Minibinder variants against a Bacillus exosporium leader peptide

The target is the exosporium leader peptide from Bacillus.

Target sequence: MDEFLSSAAINPNLVGPTLPPVPPFTLPTGPTGPTGPTGPTGPTGPTGSLSVAYGTFWQTEIITVPFESPFSFNQAAPMVGGISLLNPTTINITQAGDYRISFISSINLTVALSFPYSPTISILLNNSLIPNFKATFGLSILDPEDVDCAQLIGDTILSVPANSTLQLINNSFVGDTDIRTCDNGINALELNIIKLN

Starting binder sequence: ETRRERAAEIHKKVFPLVVEFLAKKLGISPRAAGRQYPKIFMQMFQIIKEHIDRGGLSSEEIVKETAKEMKQMIAEMDEEELREFQ

Modelled complex:
């Protein structure tokens, strides 16, 4: 019978005998199915830091973001403590520290896409992805469903060096696909960033 | 053609097999299983890429082998372990 299949319960072809889930747990924490857009997690209450920094950035227009290209913001307020927008796609962070970074984007499901569709957004810190898929978030959409839009949410804490840049990048590596935001009469994308220490 | 394009095509074929199995185990719809467990399918994509890189299997064989491996992995997980893939 199929001893070969039973001896492959861990699947040696996959990772030899070590079958931890790969990639590591934190990599693709894409939206845990939007629990409804909590929206950007508002700033956590005061953390006792004396050196404050925070900002909110959003996009009011429909945008199409090619694979490996950054998302753009056309609105920014507030911007405190060295948080600013260097150009439409790039946030500047002057102070080193641990930052909570959260975002929500409404993703268009009706534009000529093939399914399953796996839109993926990653935080790019100083032009680099965070290792082990930390700060990489996505959806896994079987079919277009009966709705036009899905919410993709990211939320993480990053250690940020002084004088860093931060972007959101379309990292939809399954199929190298574009992302188009929705027209639902509100923000296509919103990001919050707050220094925790 | 390219390894990435081949992996994406195999992913399209494996995805419904795995999402149906996961949905049945959880007692939820396939749409909900996909939405709630994106990390399962990100891991599945890595497994597909590893099969391609190792060589020796046709695309159809990779579909069948990946589906079997994913189903075995899902079947062996309890609710707490599955939560880590949400």
């Amino acid at each position: 019978m199929d001893e070969f299949l039973s001896s492959a319960a861990i699947n040696p072809n996959l990772v030899g005998p070590t079958l931890p889930p790969v990639p590591p747990f934190t990599l693709p924490t894409g939206p845990t199915g939007p629990t409804g857009p909590t929206g950007p997690t508002g700033p956590t209450g005061p953390t006792g830091s004396l050196s404050v920094a925070y900002g909110t950035f959003w996009q009011t227009e429909i945008i199409t973001v090619p694979f490996e290209s950054p998302f753009s913001f056309n609105q920014a307020a507030p911007m405190v403590g060295g948080i600013s927008l260097l150009n439409p796609t790039t946030i500047n962070i002057t102070q080193a520290g641990d930052y909570r970074i959260s975002f929500i984007s409404s993703i268009n499901l009706t534009v000529a896409l093939s399914f399953p569709y796996s839109p993926t957004i990653s935080i790019l810190l100083n032009n680099s992805l965070i290792p082990n898929f930390k700060a990489t978030f996505g959806l896994s959409i079987l079919d277009p469903e009966d709705v036009d839009c899905a919410q993709l949410i990211g939320d993480t804490i990053l250690s940020v060096p002084a004088n860093s840049t931060l972007q959101l990048i379309n990292n939809s590596f399954v199929g190298d696909t574009d992302i188009r935001t929705c027209d639902n009469g509100i923000n296509a994308l919103e990001l919050n960033i707050i220094k925790l220490n | 053609e390219t390894r990435r394009e081949r992996a994406a095509e195999i992913h399209k074929k494996v995805f419904p097999l795995v999402v149906e199995f996961l949905a049945k185990k959880l007692g939820i719809s396939p749409r909900a299983a996909g939405r709630q467990y994106p990390k399962i399918f990100m891991q599945m994509f890595q497994i597909i890429k590893e099969h391609i890189d190792r060589g020796g299997l046709s695309s159809e064989e990779i579909v069948k082998e990946t589906a079997k491996e994913m189903k075995q992995m899902i079947a062996e997980m309890d609710e707490e372990e599955l939560r880590e893939f949400q």

Every structure and outcome here is a computed view of the interface, not a laboratory measurement.

Seemingly, the Ala8→Gln variant has a higher predicted affinity for the target than the starting binder. Ala8, in binder helix 1, only grazes target Gly175. The longer glutamine rests against both Val174 and Gly175 of that target loop, and the binder shifts position. The extra reach probably accounts for the gain. This variant becomes the parent sequence, on which further mutations are made.

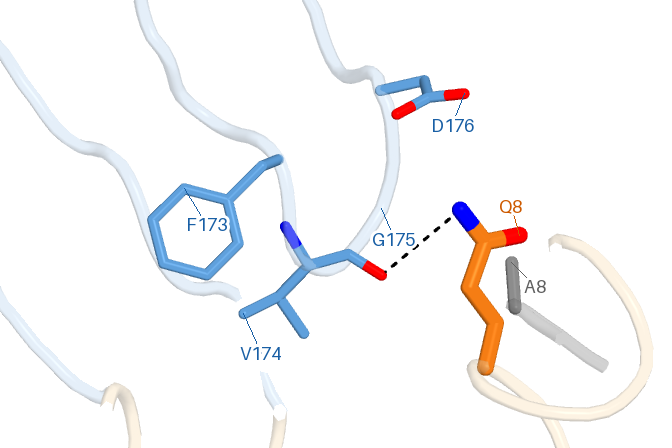
Binder Ala8→Gln beside target Phe173, Val174, Gly175 and Asp176, with the old side chain gray, the new one orange and target residues blue. Dashes in these pictures mark polar contacts in a single prediction; a bond that most other predictions lack is treated as absent in the text.

For Gln8→Asn, His11→Leu and Arg35→Phe together, predicted affinity is sharply down. In the parent sequence, Gln8 and His11 both lie against target Val174. Arg35, in binder helix 2, forms a backbone hydrogen bond with target Ser140, leans on Ile141 and makes a salt bridge with Glu145. The variant has no reliable placement on the target. Phenylalanine cannot supply that salt bridge, but any of the three mutations could be responsible, and none is kept.

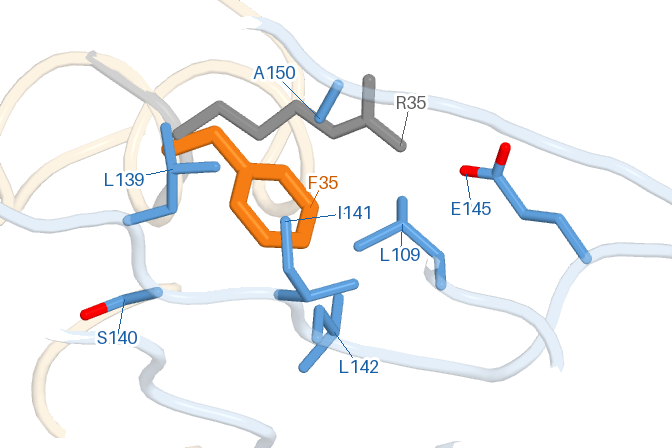
Binder Arg35→Phe, laid onto the parent pose, with target Ser140, Ile141 and Glu145.

The model reports greatly impaired binding for Phe41→Gln with Gln43→Leu. Both sit in binder helix 3, where Phe41 just brushes target Ser140 and Gln43 has no consistent partner. Such sparse contacts do not explain why the variant lacks a well-defined bound position. Phe41 may help hold the binder's own helices together. The parent sequence stands.

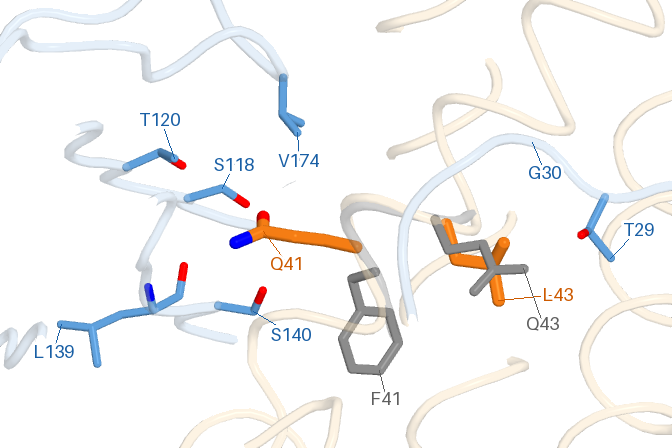
Binder Phe41→Gln and Gln43→Leu, laid onto the parent pose, with target Ser118, Leu139, Ser140 and Val174.

The variant carrying Lys12→Ile, Arg35→Thr and Gln43→Met appears to have a far lower computed affinity than the parent sequence. Lys12, in binder helix 1, normally lies against target Pro116, while binder Arg35 reaches target Ile141 and Glu145. Both long, positive side chains become short, branched and neutral, and no dependable complex emerges. Lost reach or charge is a plausible cause, though the effects cannot be separated. The variant is dropped.

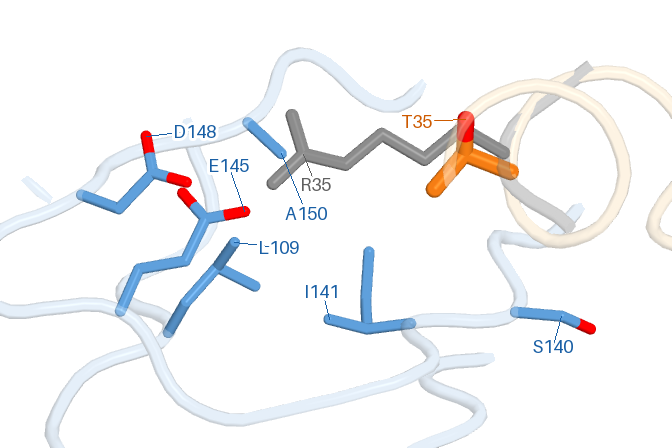
Binder Arg35→Thr, laid onto the parent pose, with target Ser140, Ile141, Glu145 and Asp148.

With Arg35→Ile, Gln43→Met and Glu69→Leu, expected affinity is steeply down. The binder's position on the target becomes uncertain. Neither Gln43 nor Glu69, in binder helix 4, has a steady target contact in the parent sequence, so suspicion falls on position 35. Isoleucine is hydrophobic enough for target Ile141 but offers no charge to Glu145. The parent sequence is retained.

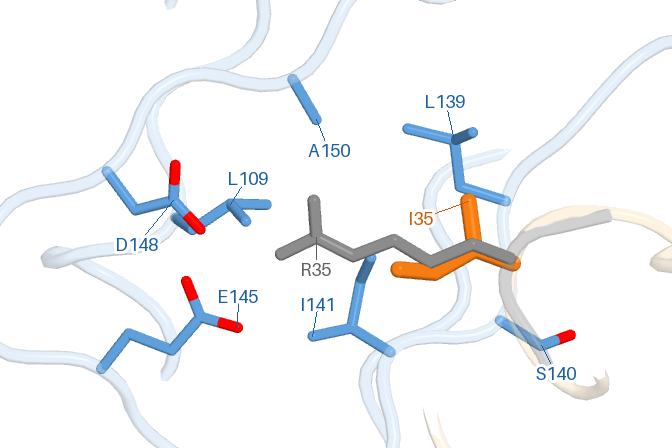
Binder Arg35→Ile, laid onto the parent pose, with target Leu109, Ile141 and Glu145.

The prediction for Lys12→Trp with Glu50→Thr is severely impaired binding. The flexible lysine that meets target Pro116 gives way to a bulky ring system, while Glu50, in binder helix 3, has no regular target contact to lose. The model cannot place this variant with confidence. Tryptophan may fit poorly beside the proline, although it is not tested alone. Neither mutation is carried forward.

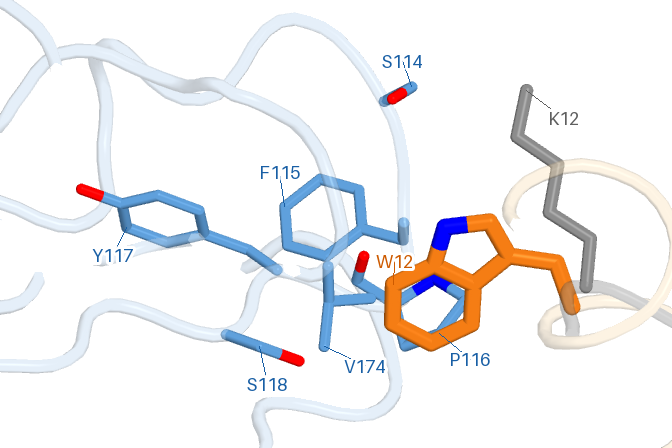
Binder Lys12→Trp, laid onto the parent pose, with target Phe115, Pro116 and Tyr117.

Compared with the parent sequence, the Pro38→Arg variant seems to have a much lower predicted affinity. Pro38, in binder helix 3, nestles against target Gly138 and Leu139, where a strand runs into a loop. Arginine alone is enough to leave the complex unresolved. This close approach probably suits a compact, nonpolar residue, and proline may also shape the helix. Pro38 stays.

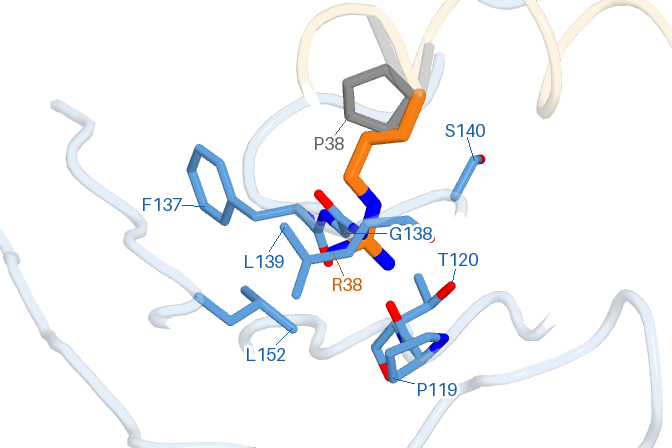
Binder Pro38→Arg, laid onto the parent pose, with target Phe137, Gly138 and Leu139.

For Gln8→Thr with Lys39→Leu, modelled affinity is down by a wide margin. Binder Gln8 contacts target Val174 and Gly175, whereas Lys39, in binder helix 3, only skims target Thr136. No trustworthy arrangement is found for the variant, which is discarded. Threonine, like asparagine and alanine, is shorter than glutamine, which fits a need for reach at position 8, but Leu39 may also contribute.

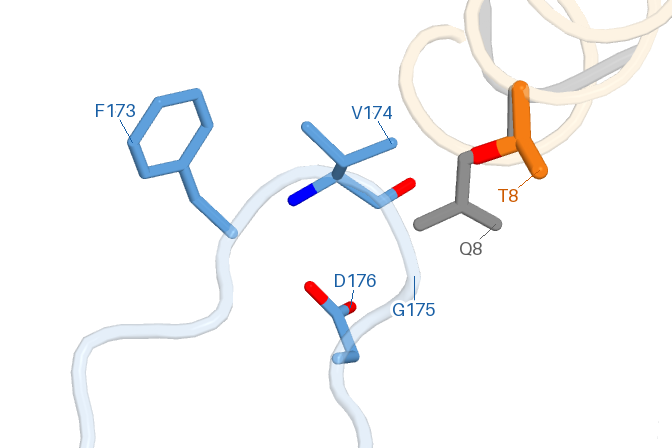
Binder Gln8→Thr, laid onto the parent pose, with target Phe173, Val174, Gly175 and Asp176.

Model output for Arg31→His indicates strongly impaired binding. Arg31, in binder helix 2, forms salt bridges with target Asp143 and Glu145. With histidine there, the binder has no clear seat on the target. Histidine is shorter and mostly uncharged at neutral pH, so the likely cause is lost charge pairing with this acidic loop. Arg31 is kept.

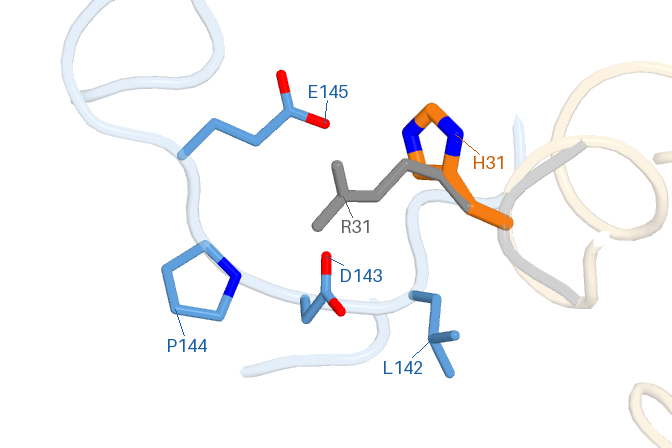
Binder Arg31→His, laid onto the parent pose, with target Leu142, Asp143, Pro144 and Glu145.

The variant with Phe41→Tyr and Phe45→Tyr apparently has a far lower computed affinity than the parent sequence. Phe45, in binder helix 3, presses against target Phe173 and Val174, and binder Phe41 lightly touches target Ser140. Each ring gains only a hydroxyl, yet the bound arrangement becomes unreliable. Burying a polar group without a partner could be costly at either site. Both phenylalanines remain.

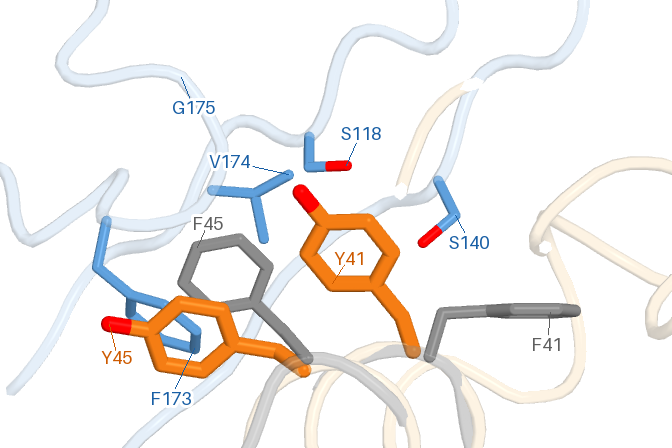
Binder Phe41→Tyr and Phe45→Tyr, laid onto the parent pose, with target Ser140, Phe173 and Val174.

For Gly34→Ala with Gln46→Leu, predicted affinity is sharply up. Gly34, in binder helix 2, grazes target Ser140, and alanine extends that light touch to target Leu142. In binder helix 3, leucine takes over glutamine's contact with target Phe133. As the binder repositions, its Lys39 meets target Phe25, its Phe15 leaves target Ser140, and its Arg31 loses the salt bridge to target Glu145. Leucine probably suits the aromatic ring better than a polar amide does, and alanine may steady its helix, but neither can be credited separately. Both join the parent sequence.

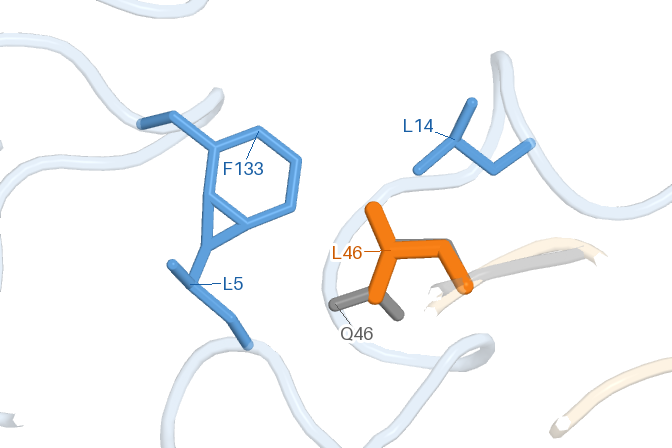
Binder Gln46→Leu, with the old binder laid onto the new pose, beside target Leu5, Leu14 and Phe133.

The model gives greatly impaired binding for Phe45→Trp. Phenylalanine lies against target Phe173 and Val174, whereas the tryptophan variant cannot be positioned reliably. The larger ring may be hard to accommodate among this parent sequence's surrounding side chains. The variant is set aside.

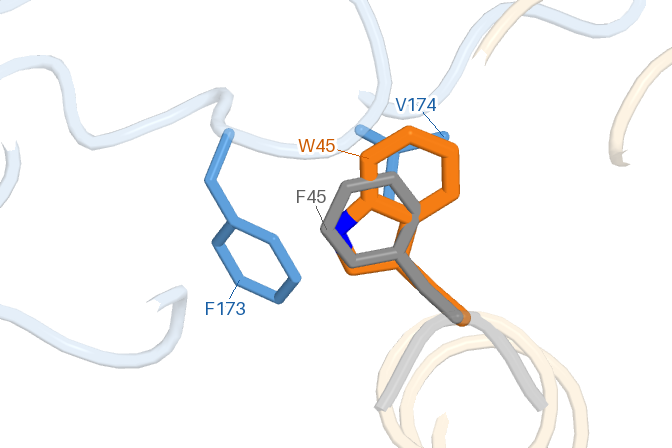
Binder Phe45→Trp, laid onto the parent pose, with target Phe173 and Val174.

Seemingly, the variant combining His11→Ile, Met42→Ile and Glu69→Asp has a much lower predicted affinity than the parent sequence. Binder Ile11 still meets target Val174, and binder position 69 remains without a steady partner. Ile42, in binder helix 3, keeps methionine's contact with target Phe173 and adds target Phe133. However, the binder moves: its Arg4 loses both target Phe67 and the salt bridge to target Asp176, and its Gln8 loses a hydrogen bond to the backbone of target Phe173. These losses along helix 1 probably outweigh the added packing. None of the mutations is kept.

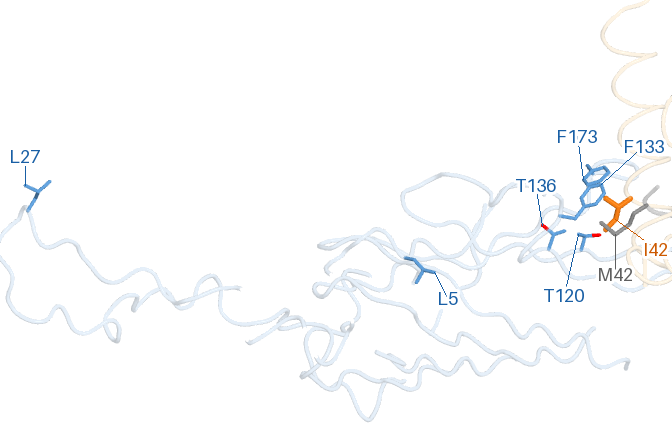
Binder Met42→Ile with target Phe133, Thr136 and Phe173.

With Phe45→Trp, Leu46→Glu and Lys64→Glu, computed affinity is heavily down. No convincing complex forms in the model. Trp45 alone already does this to the same parent sequence, and Glu46 also puts a charge where leucine covers target Phe133. Lys64, in binder helix 4, has no lasting target contact. The effect of either glutamate cannot be read here, and the parent sequence is unchanged.

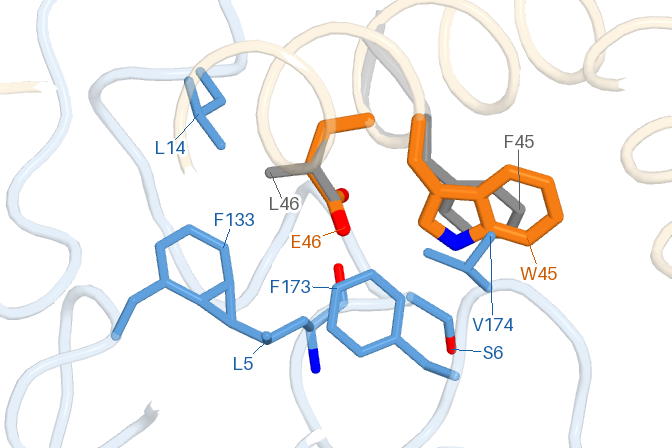
Binder Phe45→Trp and Leu46→Glu, laid onto the parent pose, with target Phe133, Phe173 and Val174.

The prediction for Phe45→Arg is severely impaired binding. A charged, flexible side chain replaces the ring against target Phe173 and Val174, and the binder's placement becomes doubtful. That nonpolar patch presumably offers little to compensate for burying a charge. The mutation is dropped.

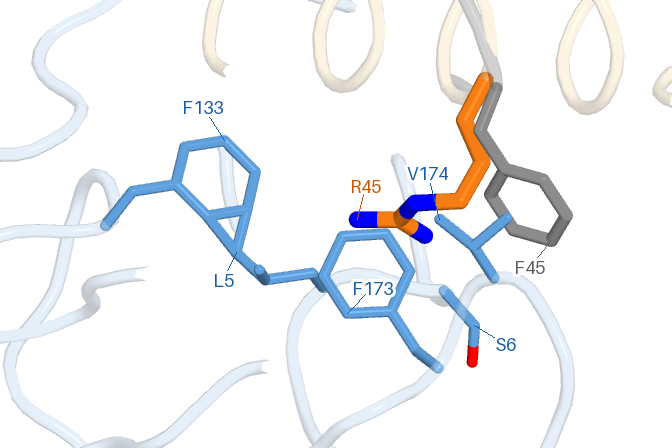
Binder Phe45→Arg, laid onto the parent pose, with target Phe133, Phe173 and Val174.

Relative to the parent sequence, the Arg35→Gln variant appears to have a far lower modelled affinity. Glutamine preserves the backbone hydrogen bond with target Ser140 but loses the packing against Ile141 and the salt bridge with Glu145. The binder shifts, its Met42 gaining target Phe133 and its Lys39 leaving target Phe25. This single mutation suggests that arginine's length and charge matter beyond the backbone bond, consistent with the phenylalanine, threonine and isoleucine variants. Arg35 stays.

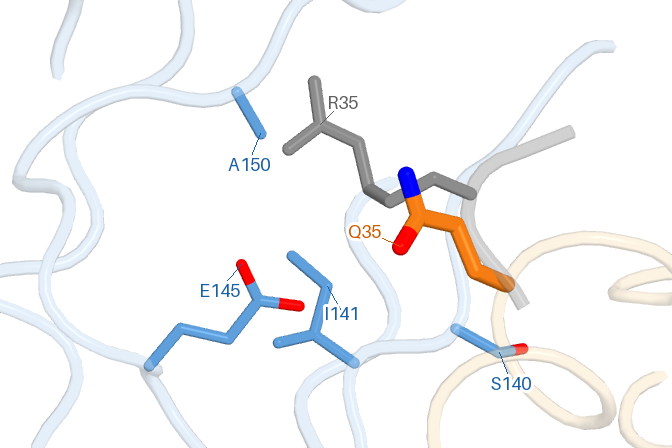
Binder Arg35→Gln with target Ser140, Ile141, Glu145 and Ala150.

For His11→Tyr, Phe45→Trp and Lys64→Glu, predicted affinity is up. Binder Tyr11 keeps histidine's contact with target Val174 and also reaches target Pro116, spanning two loops. Binder Trp45 holds target Phe173 but gives up Val174, and binder position 64 still has no steady contact. The binder resettles, with its Met42 gaining target Phe133 and Phe137, its Gln8 leaving target Gly175 and its Lys39 leaving target Phe25. Both earlier Trp45 variants fare badly, including one with Glu64, so Tyr11 may be what permits a fit with room for the larger ring, though no variant isolates it. All three mutations are kept.

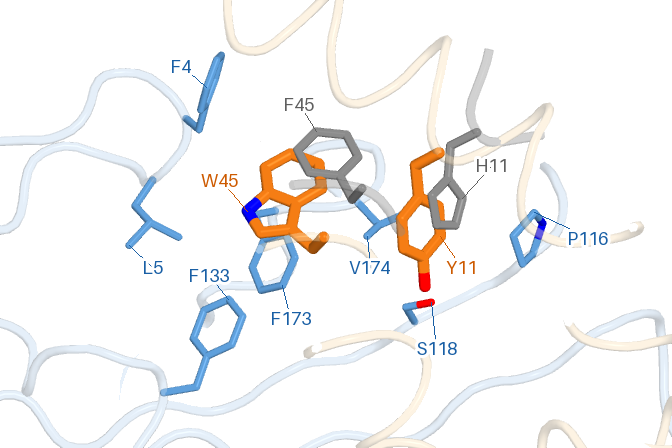
Binder His11→Tyr and Phe45→Trp with target Pro116, Phe133, Phe173 and Val174.

This last variant is the best overall, with a confidently modelled interface and much better predicted binding than the starting binder. It carries Ala8→Gln, His11→Tyr, Gly34→Ala, Phe45→Trp, Gln46→Leu and Lys64→Glu.

Final binder sequence: ETRRERAQEIYKKVFPLVVEFLAKKLGISPRAAARQYPKIFMQMWLIIKEHIDRGGLSSEEIVEETAKEMKQMIAEMDEEELREFQ

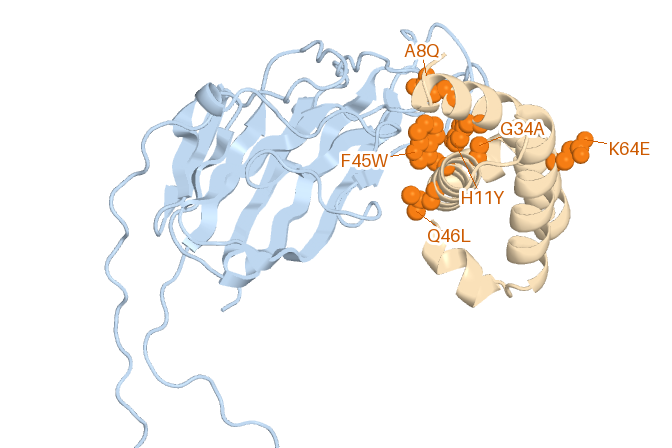
The whole final complex, with the target pale blue, the binder pale orange and the side chains that differ from the start as orange spheres.

Against this target, the predictions favor hydrophobic packing flanked by arginines that pair with acidic loops. On binder helix 2, Arg31 pairs with target Asp143, and Arg35 pairs with target Glu145 while lying on Ile141 and bonding to the Ser140 backbone. Single mutations support both arginines. On helix 1, binder Arg4 pairs with target Asp176, and a long polar side chain at position 8, glutamine, hydrogen bonds to target Asp176 and the Phe173 backbone.

Between these anchors, the predictions favor aromatic residues at binder positions 11 and 15, which together cover target Pro116, Leu142 and Val174, and compact ones at 34 and 38, beside target Ser140 and Leu139. Binder Met42 and Leu46 supply nonpolar surface for target Phe133. Binder position 45 does best with a hydrophobic ring against target Phe173: phenylalanine, or tryptophan in the company of Tyr11 and Glu64.

The predictions disfavor neutral replacements for binder Arg31 or Arg35, arginine at 38 or 45, and tryptophan at 45 on its own. On weaker evidence from combined mutations, they also disfavor shortening binder Gln8, replacing Lys12 and adding polarity at 41. A new local contact is not expected to help if it pulls the binder off its polar anchors.